# A two-helix minibinder against a Bacillales plasmid-related protein

An isoleucine near the N-terminus of this plasmid-related protein from Bacillales touches both helices of a 72-residue minibinder. Beside it are lysines, and beyond it a hydrophobic surface runs across helices and strands. Every structure and binding effect described here is computed, not measured.

Target: MISAFCRQYPIKHIKNKHAAIFAAYHRDIPNIISNPDYVGQNPKEPSSIELYKFLTDHLLVAIKLDPSGYLYLSSFYDLHNGSDKIKKRLRTGRIVPFSSI

Starting binder: MSKEEKLRIRYKVFKLFFEPIAEIFQEIFDEIDESEDDEDEAFEKADERVRKTFKKLRKEYDKKLEEELKKA

Predicted starting complex, target first:
Amino acid sequence: MISAFCRQYPIKHIKNKHAAIFAAYHRDIPNIISNPDYVGQNPKEPSSIELYKFLTDHLLVAIKLDPSGYLYLSSFYDLHNGSDKIKKRLRTGRIVPFSSI
Amino acid sequence: MSKEEKLRIRYKVFKLFFEPIAEIFQEIFDEIDESEDDEDEAFEKADERVRKTFKKLRKEYDKKLEEELKKA
Repeated sequence: MISAFCRQYPIKHIKNKHAAIFAAYHRDIPNIISNPDYVGQNPKEPSSIELYKFLTDHLLVAIKLDPSGYLYLSSFYDLHNGSDKIKKRLRTGRIVPFSSI
Repeated sequence: MSKEEKLRIRYKVFKLFFEPIAEIFQEIFDEIDESEDDEDEAFEKADERVRKTFKKLRKEYDKKLEEELKKA
């Protein structure tokens, strides 16, 4: 049985869930993944790796390393109040500059 | 080993896979942009095409992560 709709079609799910951001920025996803500004982990989702890049909007790509053995695009959206969130997440150690790893 | 050390190793290992993952996304978005299929169908085909490759990359990541954690 398909237990999680987004795991069956993760890219389609993201395209539909955040349609405006996807339409504007999906061609940037490869660059966000290969050359982010910051990388981190959501403490509530430790199996995910977060990739942050500023491109007019503060964009976040999450790649989930699912416990059942899958790797997939789990989130793509713009960070509301992104400058403030990034400052806070740097201060708490949730994210680090990509150049530091 | 501390949580911070484990997290750094995880990022270091995942960084080895950033370029292969990005290349796959570049390829599928190029295919989708050129597709004459219905939009939903094009995205479903893209998801189906990458599933095996991402599963393979995940196995390689897990293997490399285990190796690097043993060195620490």

Each candidate is built from the incumbent, the best design so far, and compared with it.

## The inner faces of the helices

F25D is predicted to diminish binding greatly. Binder F25, in helix 1, lies among target I11, I29, I33 and L73. With aspartate the pose shifts, and the residue ends up beside target S3 and A4. The likely reason is the cost of burying a charge among aliphatic side chains.

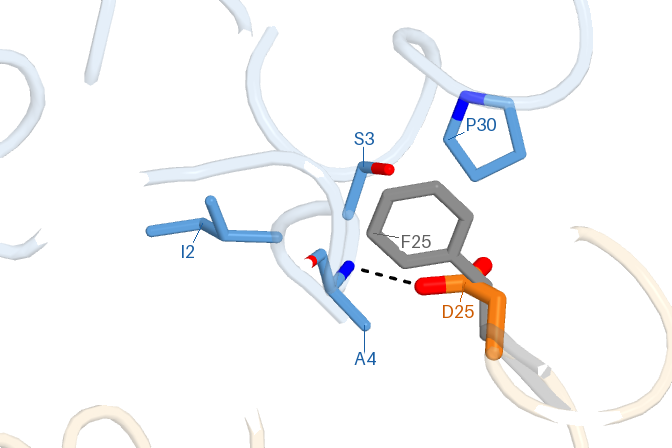
F25D near target I2, S3, A4 and P30, with the old binder laid onto the new pose, the old side chain gray, the new one orange and target residues blue. Dashes in these pictures mark polar contacts in a single prediction; a bond that most other predictions lack is treated as absent in the text.

F43K+F54H, both in helix 2, is a large predicted loss. Binder F43 nestles against target I11, K12, K15 and F22, whereas lysine only grazes K12 and may be repelled by the target's lysines. Binder H54 keeps phenylalanine's contact with target L71 and adds a backbone hydrogen bond. Position 43 looks the likelier cause, but neither substitution is tested alone.

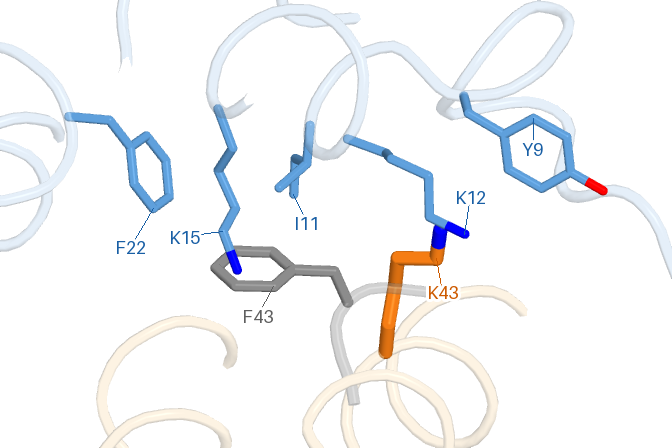
F43K with target Y9, I11, K12, K15 and F22.

K15D+A22Y, in helix 1, also underperforms badly in silico. Binder K15 touches target F98 and hydrogen-bonds to the backbone of the C-terminal I101; aspartate makes no lasting contact. Binder A22 fits against target P30 and I33, while the bulkier tyrosine trades I33 for N31. Either change could account for the loss.

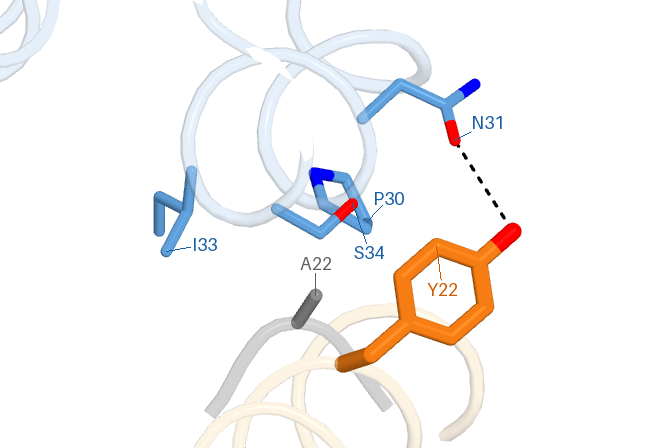
A22Y with target P30, N31, I33 and S34.

## Helix 2 and the target's backbone

D47M is expected to be a much weaker binder. Binder D47 lies along target Y9, P10 and I11 and hydrogen-bonds to the backbone of I11 and K12. A carboxylate suits the exposed amide groups at a helix's start. Methionine cannot plausibly replace it, and contacts target R7 instead.

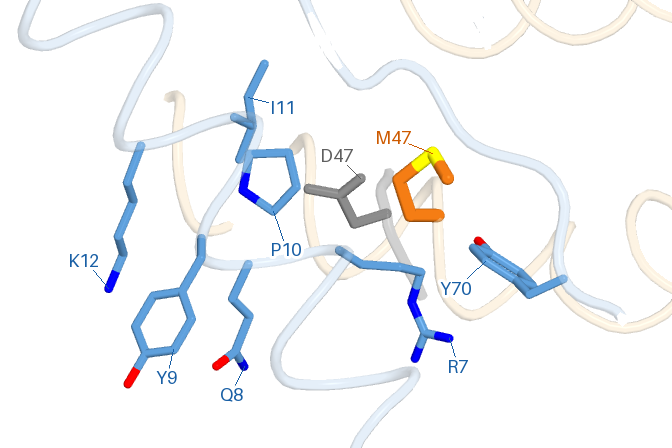
D47M with target R7, Q8, Y9, P10, I11, K12 and Y70.

With R58N, predicted binding is reduced. Binder R58 reaches target L65 and G69 and hydrogen-bonds to the backbone of D66 and Y70. Asparagine keeps the D66 bond and touches G69 and L71, but loses L65 and the Y70 bond. It is probably too short to span this stretch.

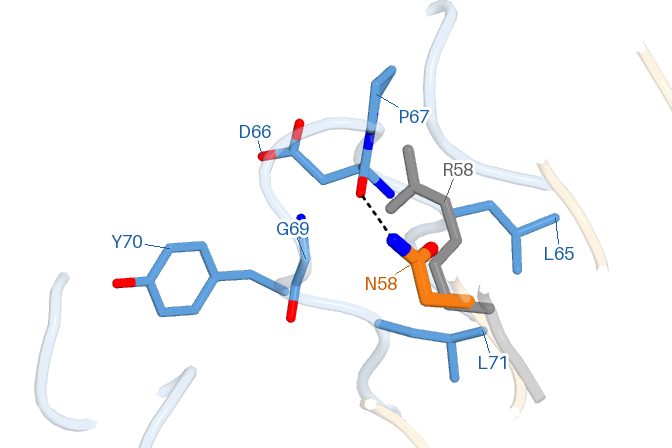
R58N with target L65, D66, P67, G69, Y70 and L71.

D47N brings a large predicted loss. Asparagine is nearly the shape of aspartate, yet holds no steady contact, and the bonds to the backbone of target I11 and K12 disappear. This suggests that the site needs the negative charge, with both oxygens available as acceptors.

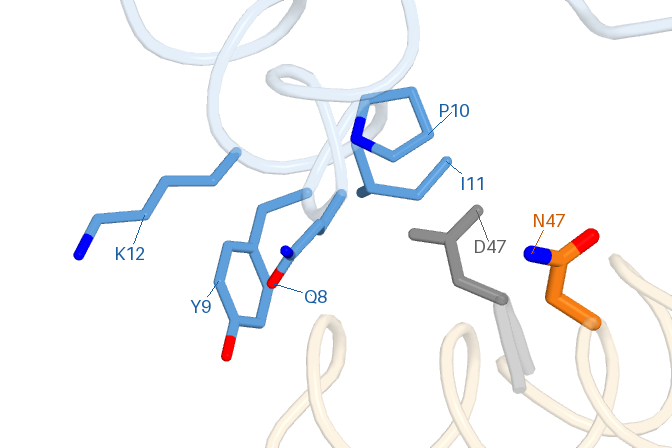
D47N with target Q8, Y9, P10, I11 and K12.

V50H outperforms the starting design in silico and becomes the incumbent. Binder V50 only brushes target I11, and histidine has no persistent partner. Elsewhere, binder I28 gains contact with target I11, while binder Y11 loses its hydrogen bond to target G40. These contacts do not clearly explain the gain.

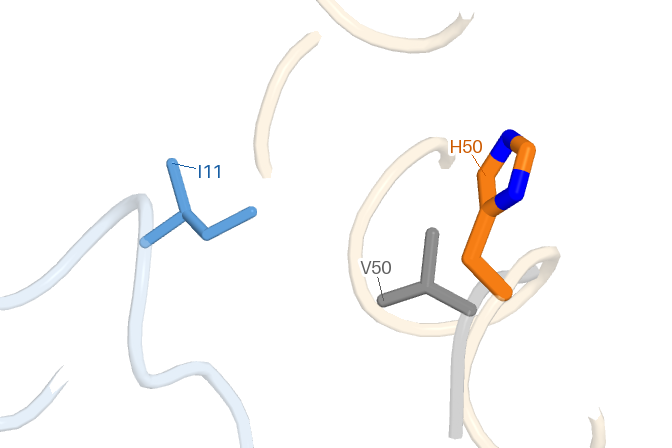
V50H with target I11.

## Along helix 1

R8E+F18M is predicted to boost binding, and both substitutions join V50H in the incumbent. Binder R8 by now only skims target V96 and S100, and glutamate makes no stable contact. Binder F18 touches target I33, P36, V39, L51 and F98; methionine keeps just I33 and F98, while binder F14 picks up L51. A flexible side chain may let its neighbour settle, but the credit cannot be divided between the substitutions.

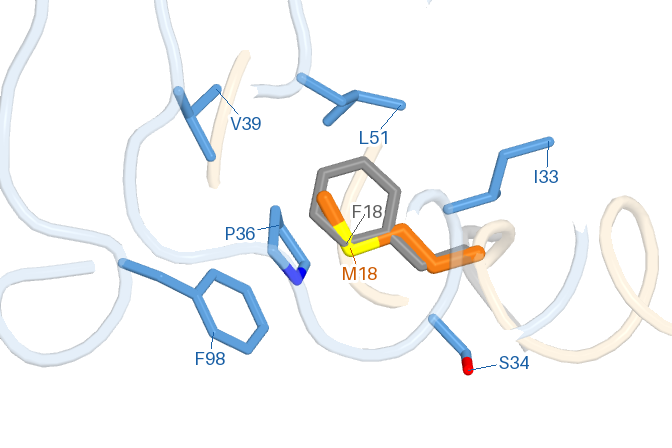
F18M with target I33, S34, P36, V39, L51 and F98.

Y11H leaves predicted binding essentially unchanged, so the incumbent stays. Like binder Y11, histidine rests against target V39, G40 and I101, though it gives up V96 and the hydrogen bond to the Q41 backbone. A smaller ring apparently covers enough of this patch.

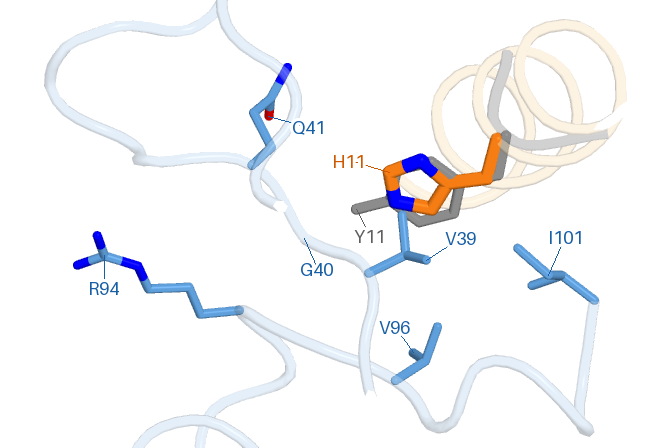
Y11H with target V39, G40, Q41, R94, V96 and I101.

E23K performs about as well as the incumbent in silico and is not kept. Neither side chain at binder position 23 engages the target, which probably explains why reversing the charge matters so little.

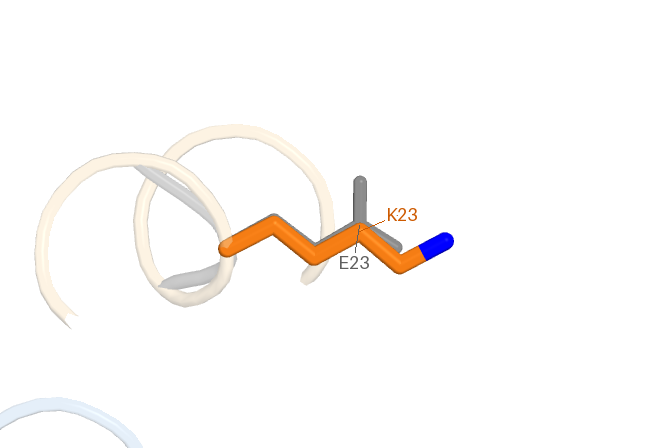
E23K, with no target residue close enough to be drawn.

## Hydrophobic patches and their charged borders

F43M+R51Y gives no clear predicted gain or loss and is set aside. Methionine at binder position 43 preserves the contacts with target I11, K12, K15 and F22. Binder R51's hydrogen bond to the backbone of target Q8 gives way to a tyrosine lying against target Y70. Taken with the lysine candidate, this suggests that position 43 needs hydrophobic bulk more than a ring, although the paired substitutions could offset each other.

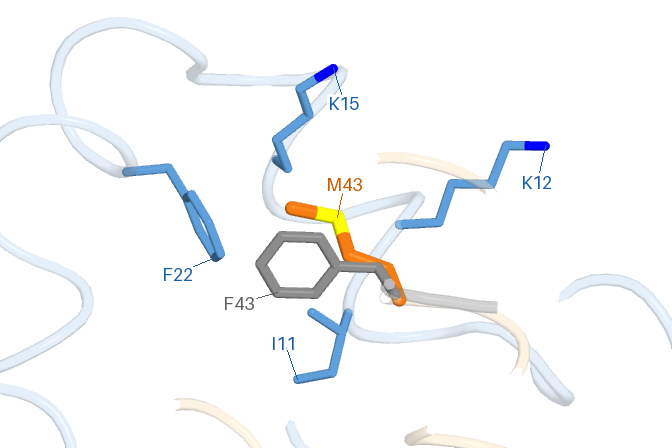
F43M with target I11, K12, K15 and F22.

K15W is expected to be a far weaker binder. Tryptophan retains binder K15's contacts with target F98 and I101 and adds V39 and L51, but loses the hydrogen bond to I101. Binder F14 also loses target L51, and binder M18 loses target F98, so the ring may crowd its neighbours. Both replacements tried here lack that bond, which hints that a positive charge suits the target's C-terminus.

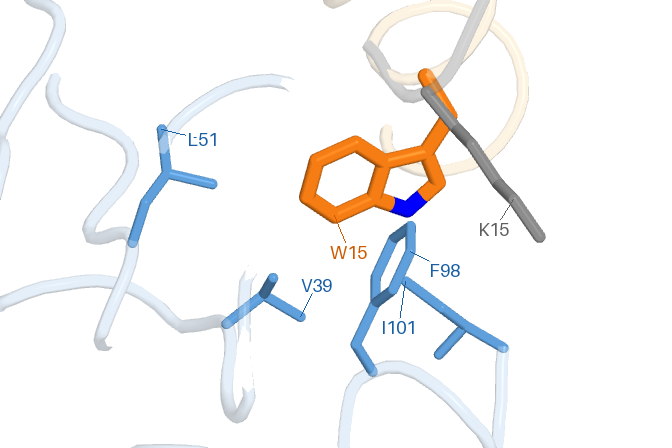
K15W with target V39, L51, F98 and I101.

With D33E, predicted binding is about the same, and the incumbent stands. Binder D33 forms a salt bridge with target R27, which the longer glutamate scarcely reaches. This peripheral ion pair seems to contribute little.

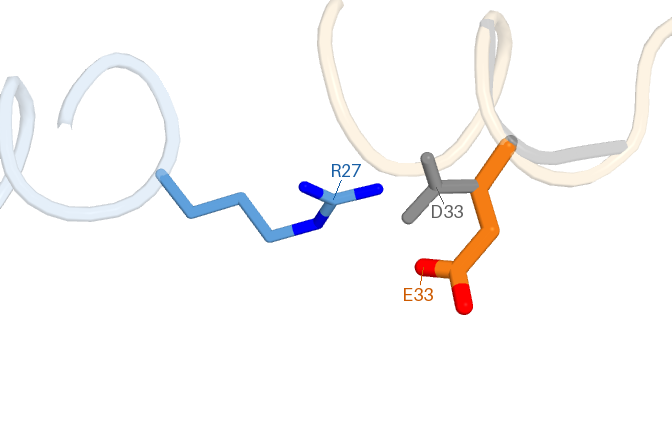
D33E with target R27.

D40Q underperforms in silico. Binder D40 touches target K12, forms a salt bridge with target K15 and hydrogen-bonds to target N16. Neutral glutamine makes only glancing contact with target Q8 and K12, and binder F25 and I28 lose touch with target I11. The acid probably helps hold the binder against this basic patch.

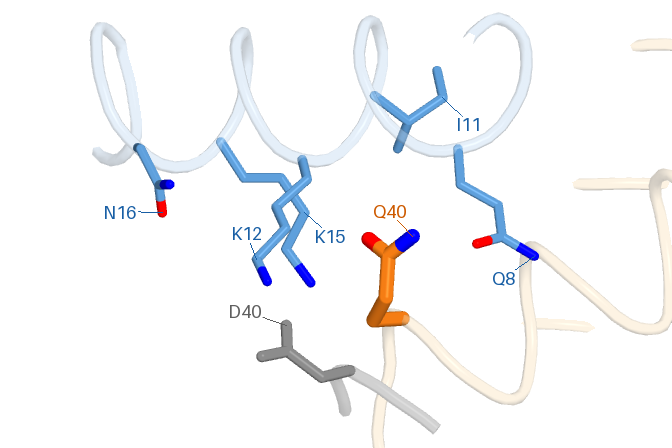
D40Q with target Q8, I11, K12, K15 and N16.

D47W+K55V is a predicted loss. Tryptophan abandons binder D47's backbone hydrogen bonds and leans on target Y72, while valine loses binder K55's contact with target Y70. The result agrees with the other replacements of D47, though K55V may contribute. The contacts do not explain why this loss is milder.

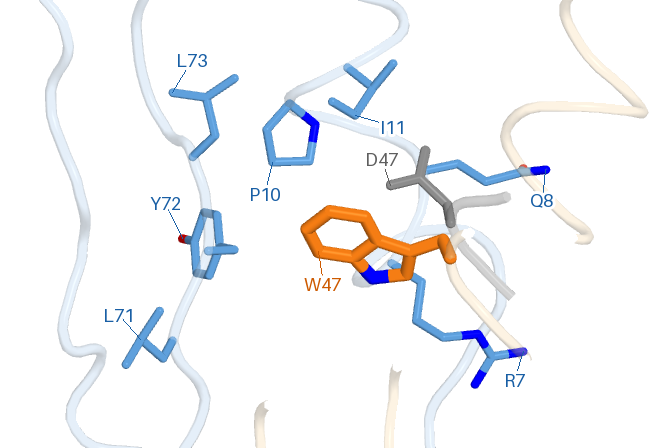
D47W with target R7, Q8, P10, I11, L71, Y72 and L73.

For A22G+K55F, predicted binding is reduced. Glycine at binder position 22 retains little of alanine's contact with target P30 and I33, and tends to destabilize helices. Phenylalanine at binder position 55 keeps target Y70 and adds G69. Alanine may be the size that fits best, but positions 22 and 55 are only ever changed alongside another substitution.

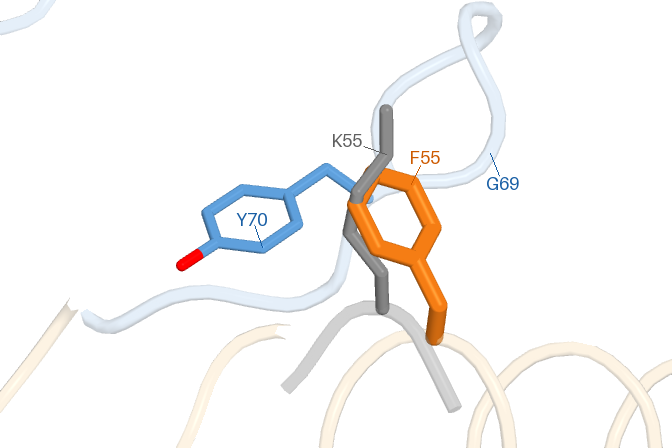
K55F with target G69 and Y70.

## The interface as a whole

The best design carries R8E+F18M+V50H. It is expected to be a much stronger binder than the starting design, and its interface is modelled with confidence.

Final binder: MSKEEKLEIRYKVFKLFMEPIAEIFQEIFDEIDESEDDEDEAFEKADERHRKTFKKLRKEYDKKLEEELKKA

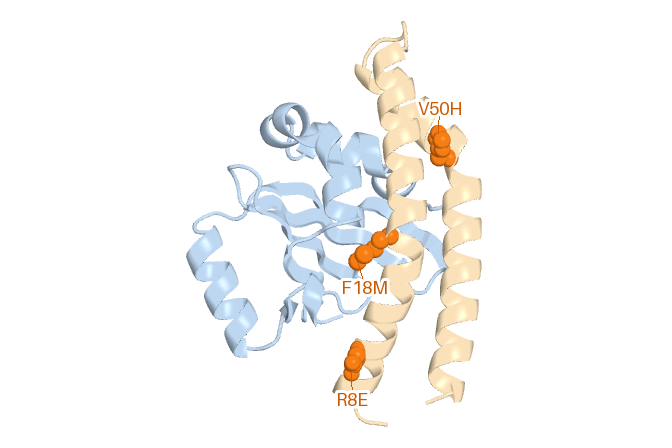
The final complex, with the target pale blue, the binder pale orange and the side chains that differ from the start as orange spheres.

The predictions favor a hydrophobic centre with specific charges around it. Binder F25 fills the patch formed by target I11, I29, I33 and L73, and position 43 appears to accept phenylalanine or methionine. Binder F14, F29 and F54 extend this surface, though none is tested alone. Around it, the models prefer binder D47 at the backbone of target I11 and K12, binder D40 beside target K15 and N16, binder K15 at the target's C-terminus, and the long binder R58 near target D66 and Y70.

Binder positions 11, 23 and 33 tolerate the substitutions tried. The predictions support H50 and the pair E8 and M18, although none adds a direct contact. They argue against placing charge in the hydrophobic centre, neutralizing D40 or D47, or trading the hydrogen bonds of binder K15 and D47 for hydrophobic bulk. More tentatively, they favor keeping alanine at binder position 22.